A helical tyrosine, flanked by acidic and basic side chains, marked the site addressed on the target, a thioesterase domain-containing protein from Anaerococcus. The binder was a three-helix miniprotein of 75 residues. All structures and binding effects described here were predicted, and none was measured.

Target sequence: MNFVDYLKMEYVKDEYGEIITRVPIEEYCLNINKIVHGGLTMTLIDTACGKKASEYFDGEFVTSDGYVNFLRPASKTSYLYAKCKAKKIGRTIANIDCDVFDDEKNLIAIGRFTFIKL

Starting binder sequence: NPALDNKRERLAYAKKNATGSAKDKRVIARLERFLAVAERRFAVEDKIKNSGDYTEEDLEEEDALIEKTVEIDNQ

Backbone model:
Amino acid sequence: MNFVDYLKMEYVKDEYGEIITRVPIEEYCLNINKIVHGGLTMTLIDTACGKKASEYFDGEFVTSDGYVNFLRPASKTSYLYAKCKAKKIGRTIANIDCDVFDDEKNLIAIGRFTFIKL
Amino acid sequence: NPALDNKRERLAYAKKNATGSAKDKRVIARLERFLAVAERRFAVEDKIKNSGDYTEEDLEEEDALIEKTVEIDNQ
């Protein structure tokens, strides 16, 4: 069981066939204030962005860096959903943008991750 | 090739679940265009990786094809 499986993350499709990564929010996902832990959200973004980057690389790649802006506290939601868009792809580098939404489609966080081909 | 396999799976899913709507047809067409360009892009990349005689034109072609796949993906 890897980390993504442990967190019960899933890849689902939107009405346009684009992959959305989601994570169920359970008690262990919350900080002491009952808000989704920022680290859980960052993990969702890294995973989702990596899935998008995998559409462009035929080999192994790793996260080089990532930036996350937390825009809204997430609470009382069954899932968080990450939607990604390729921003710039090179031969060995992928820059992927990500938006994170809750069940009510509130924008929770945004991120940009960079992946480097090994 | 995992990247091509990913898009092939998405295309198969889209075709299996298509209702014939204009939206479904656009999704399928976009995936087909992406794959056509991506297959050429990976062929050029393979030449560069596996050949000692690739040219600057090959590098420029790969860069252009990659950019085209991103453009299609974002339509």

Each mutant was made from, and compared with, the best design so far, termed the baseline.

## Mutant 1: R10K and D73E

Binder Arg10, in helix 1, formed salt bridges with target Glu18 and Glu55, hydrogen-bonded to the Gly17 backbone and touched Ile19. Binder Asp73, in helix 3, paired with target Lys52 and hydrogen-bonded to Tyr56. With both mutations, predicted association was strongly disfavored relative to the baseline. Contacts with target Ile19, Glu55 and Lys52 survived, but the bonds to Gly17, Glu18 and Tyr56 were lost. Preserving charge was apparently insufficient, although neither mutation could be blamed individually.

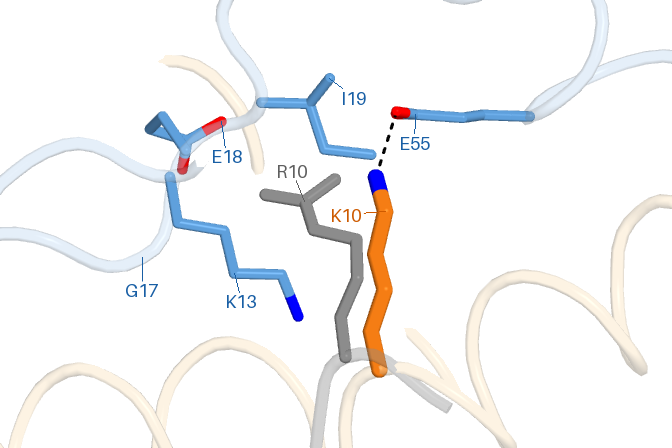
R10K beside target Gly17, Glu18, Ile19 and Glu55, with the old side chain gray, the new one orange and target residues blue. Only one of the repeated predictions is pictured each time, with dashes for its possible hydrogen bonds; the text counts only contacts that most of the models share.

## Mutant 2: N74E

Binder Asn74, at the end of helix 3, lay against target Lys85 and hydrogen-bonded to the Ala86 backbone. N74E was flagged for a predicted loss of affinity. Glutamate only grazed both residues, and binder Arg10 lost contact with target Ile19. The amide probably served as a hydrogen-bond donor, a role that a carboxylate cannot fill.

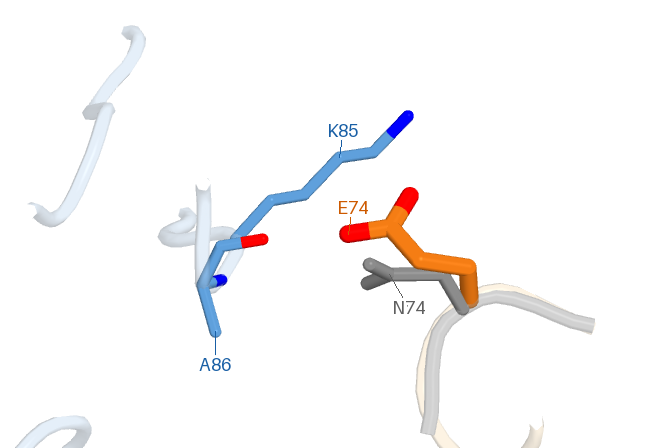
N74E with target Lys85 and Ala86.

## Mutant 3: V70L

Binder Val70, in helix 3, nestled among target Tyr56, Ala86 and Ile89. After V70L, modelled binding moved downward. Leucine retained target Ala86 and reached Lys88 but gave up Tyr56 and Ile89, suggesting that the shorter, β-branched valine fitted this hydrophobic patch better.

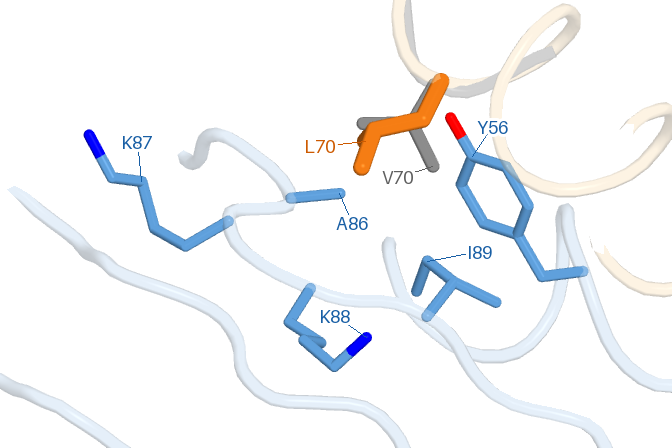
V70L among target Tyr56, Ala86, Lys88 and Ile89.

## Mutant 4: L59Y

Binder Leu59, early in helix 3, made only glancing contact with target Arg91. For the binder carrying L59Y, predicted association was on par with the baseline. The tyrosine settled against that arginine, as aromatic rings often do, but the added contact brought no evident benefit and the mutation was not kept.

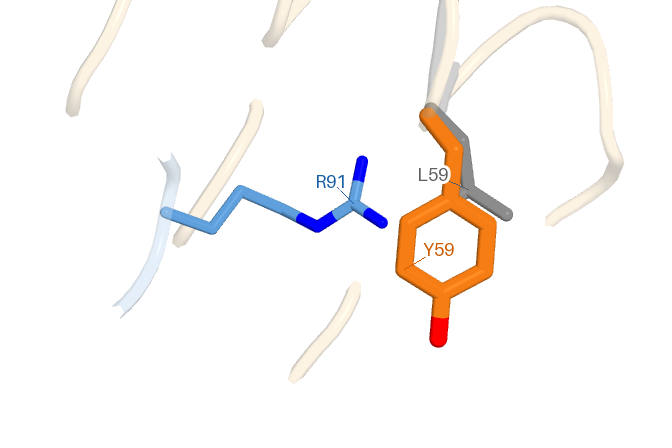
L59Y beside target Arg91.

## Mutant 5: R41H

Binder Arg41, in helix 2, hydrogen-bonded to the backbone of target Tyr56. The prediction flagged R41H as probably neutral for affinity, and it was not retained. The shorter histidine lost this bond. Meanwhile, binder Thr69 came against target Tyr56, and binder Lys7 traded its salt bridge with target Glu55 for a bond to that residue's backbone. These adjustments may have offset the loss.

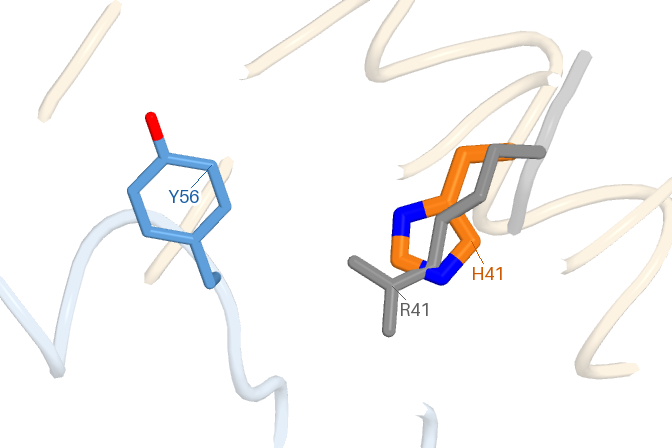
R41H beside target Tyr56.

## Mutant 6: R30H and F42M

In binder helix 2, Arg30 formed a salt bridge with target Glu18, and Phe42 rested against target Asp58. After both mutations, modelled binding fell far below the baseline. Histidine made no lasting contact, methionine only skimmed target Tyr56 and Asp58, and binder Arg10 lost its bond to target Gly17. Lost charge pairing and looser packing could both have contributed, but their shares were not separated.

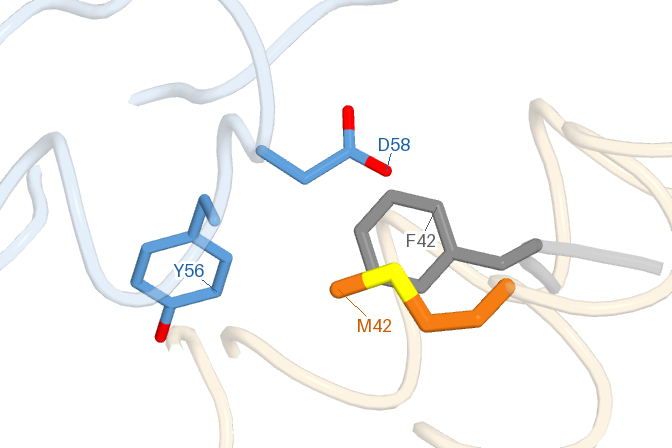
F42M with target Tyr56 and Asp58.

## Mutant 7: D63T

Binder Asp63, in helix 3, formed a salt bridge with target Arg91. With D63T, computed association was disfavored relative to the baseline. The uncharged threonine had no persistent contact with the target, so the missing ion pair was the likely cause.

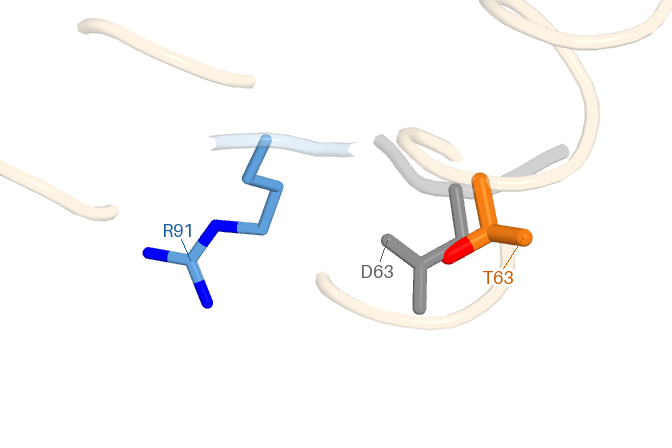
D63T beside target Arg91.

## Mutant 8: T69E

Binder Thr69, in helix 3, scarcely reached target Tyr56. T69E was flagged for a predicted affinity gain and became the baseline. The longer glutamate lay against the tyrosine, binder Asn6 gained a hydrogen bond to target Ser54, and binder Lys7 switched from the side chain of target Glu55 to its backbone. Fuller coverage of the tyrosine may have helped, although similar shifts at binder positions 7 and 69 had accompanied the neutral R41H.

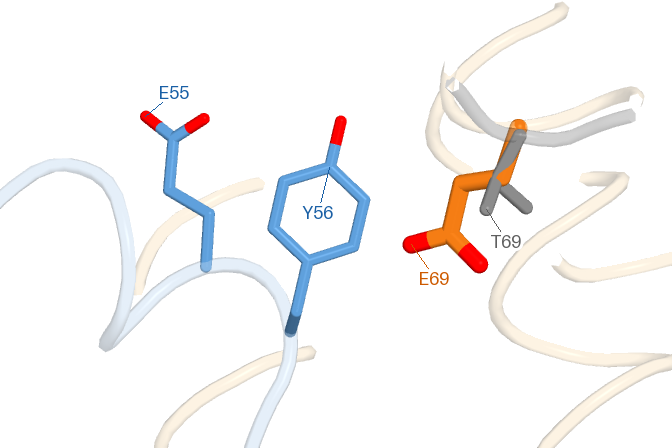
T69E with target Glu55 and Tyr56.

## Mutant 9: L59F

In the new baseline, binder Leu59 touched target Arg91 and also hydrogen-bonded to it through the binder backbone. After L59F, modelled binding moved neither up nor down, and leucine stayed. Phenylalanine maintained the packing without the hydrogen bond. Like L59Y, this suggested a position tolerant of large side chains.

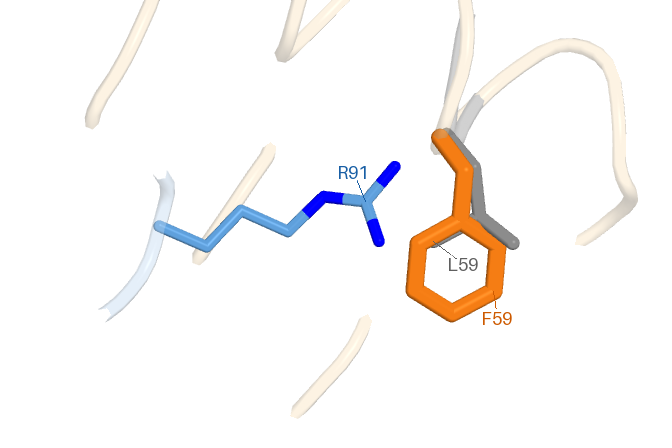
L59F beside target Arg91.

## Mutant 10: R10Y

Binder Arg10 still linked target Glu18, Glu55 and the Gly17 backbone while leaning on Ile19. For the binder carrying R10Y, predicted association was strongly disfavored. The mutant could not be placed reliably on the target, so no new contacts were assigned. Tyrosine lacks the positive charge and branched hydrogen-bond donors of arginine, which probably suited this acidic patch.

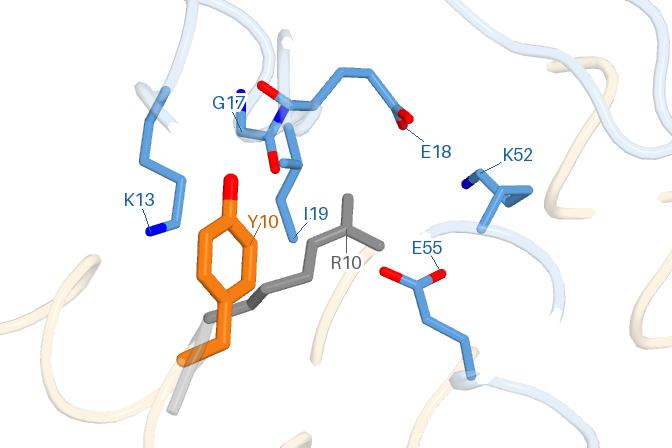
R10Y laid onto the earlier design's pose, near target Gly17, Glu18, Ile19 and Glu55.

## Mutant 11: K23M

Binder Lys23, in helix 2, lay along the target loop residues Glu15 and Tyr16. K23M was flagged as leaving predicted affinity about unchanged and was not adopted. Methionine kept only the tyrosine contact, which implied that an aliphatic chain sufficed here without the charge.

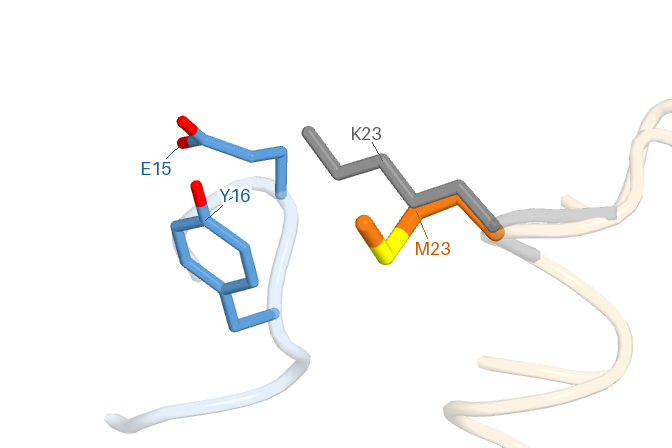
K23M with target Glu15 and Tyr16.

## Mutant 12: F42H

Binder Phe42, which rested against target Asp58, was now mutated alone. After F42H, modelled binding moved downward. Histidine still met the aspartate, and binder Arg10 gained contact with target Lys13, so the contacts did not explain the decline. A larger, less polar ring may have been preferable, which would also be compatible with the mutant containing F42M.

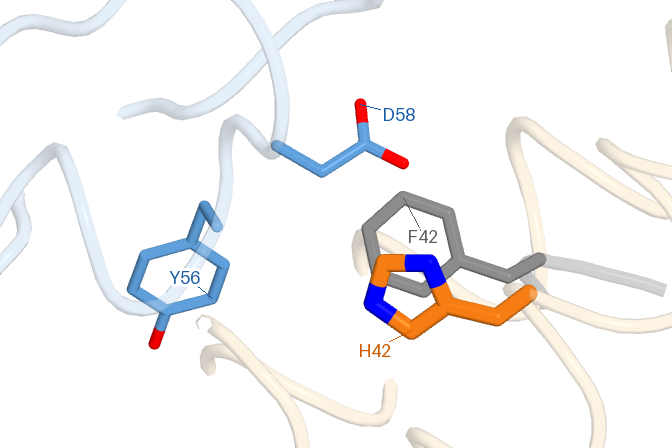
F42H with target Tyr56 and Asp58.

## Mutant 13: D73K

Binder Asp73 bonded to target Lys52 and Tyr56, while also lying near the like charges of target Glu18 and Glu55. With D73K, computed association was strongly disfavored relative to the baseline. No dependable bound arrangement emerged. Charge reversal presumably replaced the salt bridge with repulsion, and the neighboring glutamates apparently did not compensate.

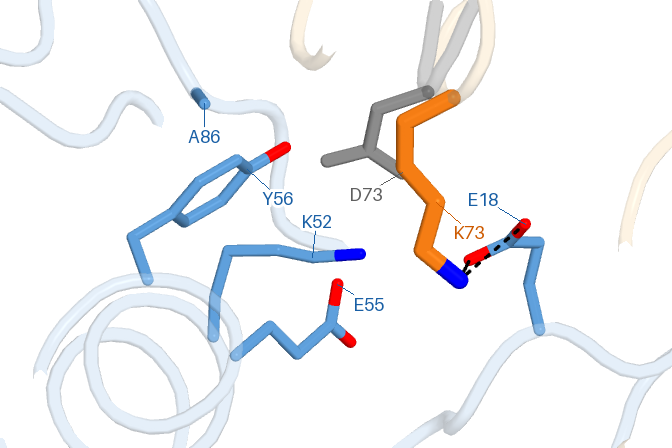
D73K near target Glu18, Lys52, Glu55 and Tyr56.

## Mutant 14: R41D

Binder Arg41 still donated its hydrogen bond to the backbone of target Tyr56. R41D was flagged for a predicted affinity loss. Aspartate made no stable contact, and the salt bridge between binder Glu62 and target Arg91 disappeared. Because histidine had given up the same hydrogen bond without penalty in the earlier baseline, negative charge near an acidic stretch of the target was the more plausible problem.

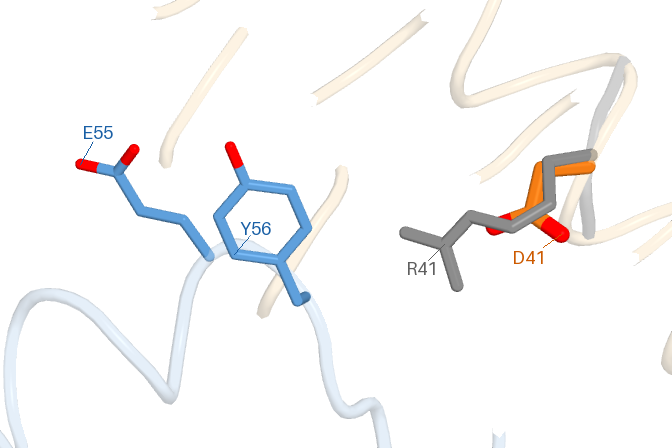
R41D with target Glu55 and Tyr56.

## Mutant 15: N6F and V27T

Binder Asn6, in helix 1, hydrogen-bonded to the backbone and side chain of target Ser54, and binder Val27, in helix 2, touched target Tyr16. After both mutations, modelled binding dropped steeply. Phenylalanine met target Ile116 instead of the serine, threonine held no steady contact, and binder Arg10 lost its bond to target Gly17. Either the lost polar bonds or the lost nonpolar contact, or both, could have been responsible.

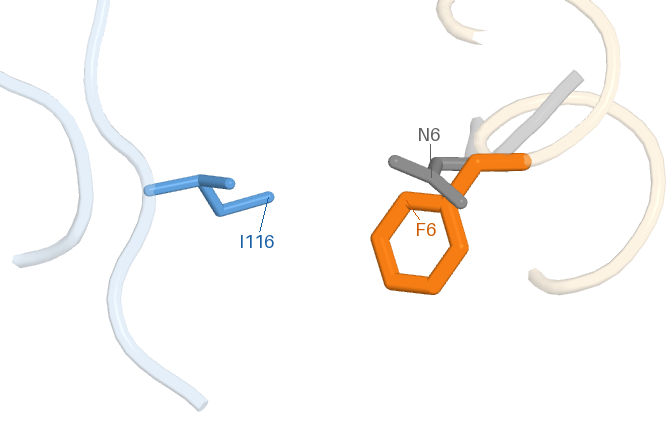
N6F beside target Ile116, with the old binder laid onto the new pose.

## Mutant 16: E45L

Binder Glu45, in helix 2, had paired with target Lys117 in the starting design but had no consistent partner in this baseline. For the binder carrying E45L, predicted association matched the baseline, and the mutation was dropped. Leucine merely brushed target Asp58, while binder Pro2 lost contact with it. Position 45 appeared to contribute little.

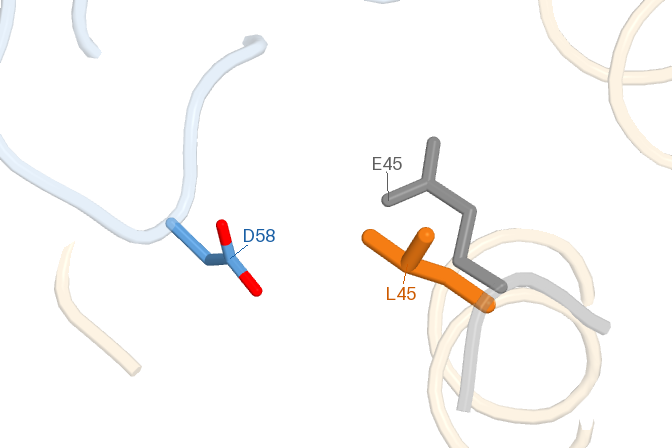
E45L beside target Asp58.

## Mutant 17: F34W and L59F

Binder Phe34, in helix 2, sat against target Tyr56, and binder Leu59 contacted target Arg91. The pair of mutations was flagged for a predicted affinity gain, and both entered the baseline. Tryptophan covered target Glu55 as well as Tyr56, while binder Phe59 preserved the packing and backbone bond of the leucine. Binder Asn6 and Arg10 also gained packing against target Glu55 and Glu18, respectively. Since L59F alone had been neutral on the same baseline, the broader indole probably supplied the gain, although cooperation was not excluded.

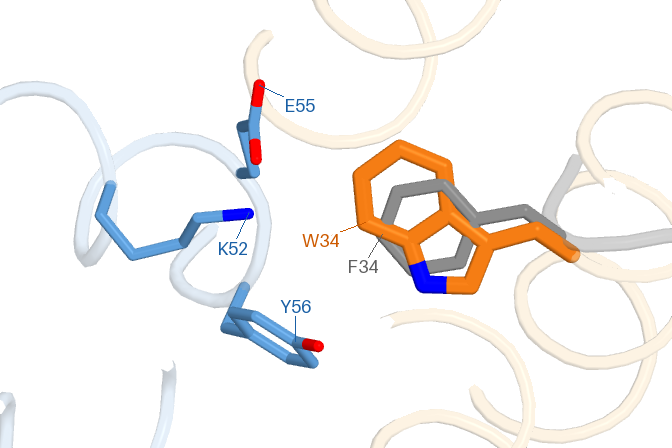
F34W with target Lys52, Glu55 and Tyr56.

## Mutant 18: P2R

Binder Pro2, at the start of helix 1, touched target Asp58. After P2R, modelled binding moved upward, and this mutant became the baseline. Arginine hydrogen-bonded to the backbone of target Gly59, while binder Lys23 lost contact with target Glu15. A long donor able to reach the loop backbone was the likely advantage, perhaps aided by positive charge near the aspartate.

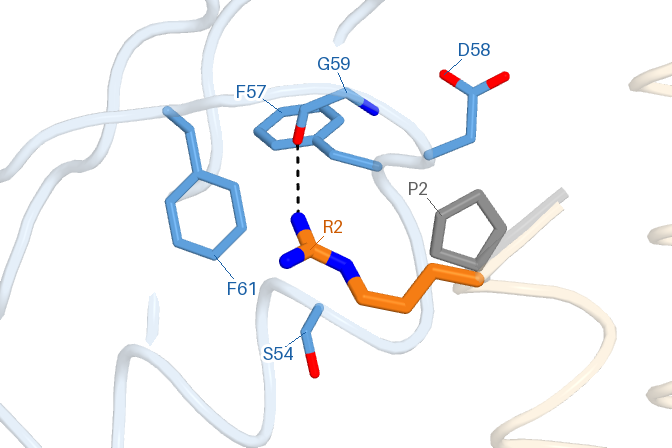
P2R among target Ser54, Phe57, Asp58, Gly59 and Phe61.

## Mutant 19: N1H

Binder Asn1, just ahead of helix 1, rested on target Asp58. With N1H, predicted association was disfavored relative to the baseline. Histidine kept that contact, and both it and the backbone of binder Ala3 gained hydrogen bonds to the aspartate, whereas binder Asn6 lost contact with target Glu55. These changes did not readily account for the result.

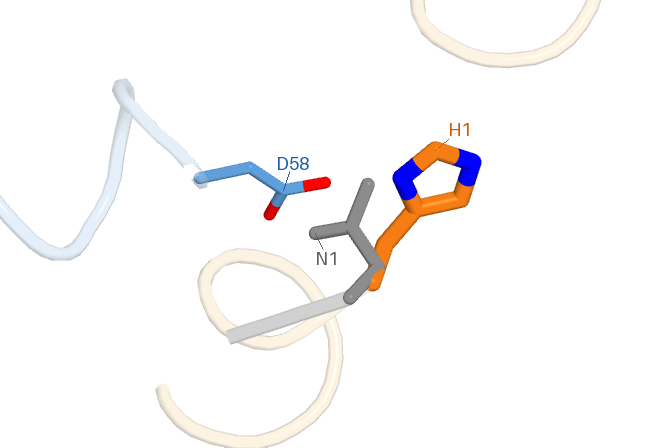
N1H beside target Asp58.

## The resulting design

The best design was mutant 18, which carried P2R, F34W, L59F and T69E. It was predicted to bind far better than the starting binder, and its interface was modelled with confidence.

Final binder sequence: NRALDNKRERLAYAKKNATGSAKDKRVIARLERWLAVAERRFAVEDKIKNSGDYTEEDFEEEDALIEKEVEIDNQ

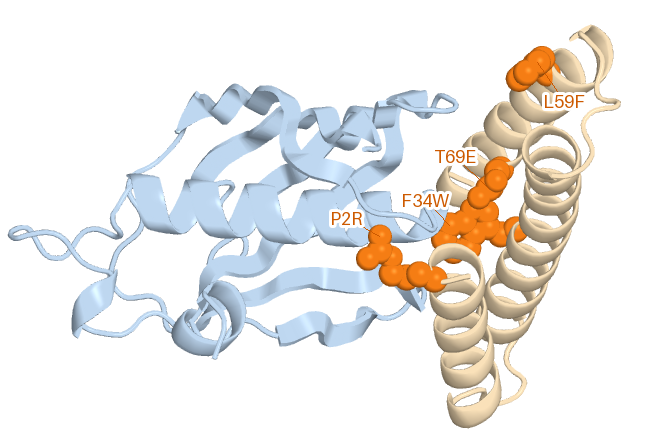
The final complex, with the target pale blue, the binder pale orange and side chains that differ from the start shown as orange spheres.

## What the predictions favored

The predictions favored a binder that enclosed target Tyr56, using a broad aromatic side chain at binder position 34, glutamate at 69, compact valine at 70 and aspartate at 73, which also paired with target Lys52. Binder Asp73 and Arg10, the latter spanning target Glu18 and Glu55, incurred the largest predicted losses when mutated singly.

Around this center, the preferred binder residues were Asp63 opposite target Arg91, Phe42 against target Asp58, and the hydrogen-bond donors Arg2 and Asn74 facing target backbone. Support for binder Asn6, Val27 and Arg30 came only from double mutants. Binder positions 23, 45 and 59 tolerated the hydrophobic or aromatic replacements tried, and position 41 tolerated histidine.

By these predictions, the changes to avoid in the binder were removing or reversing the charges at 10, 63 and 73, placing an acid at 41 or 74, lengthening Val70 to leucine, and introducing histidine at 1 or 42. Even the charge-preserving combination of R10K and D73E was strongly disfavored, suggesting that this target required matching side-chain reach and hydrogen-bond geometry as well as complementary charge.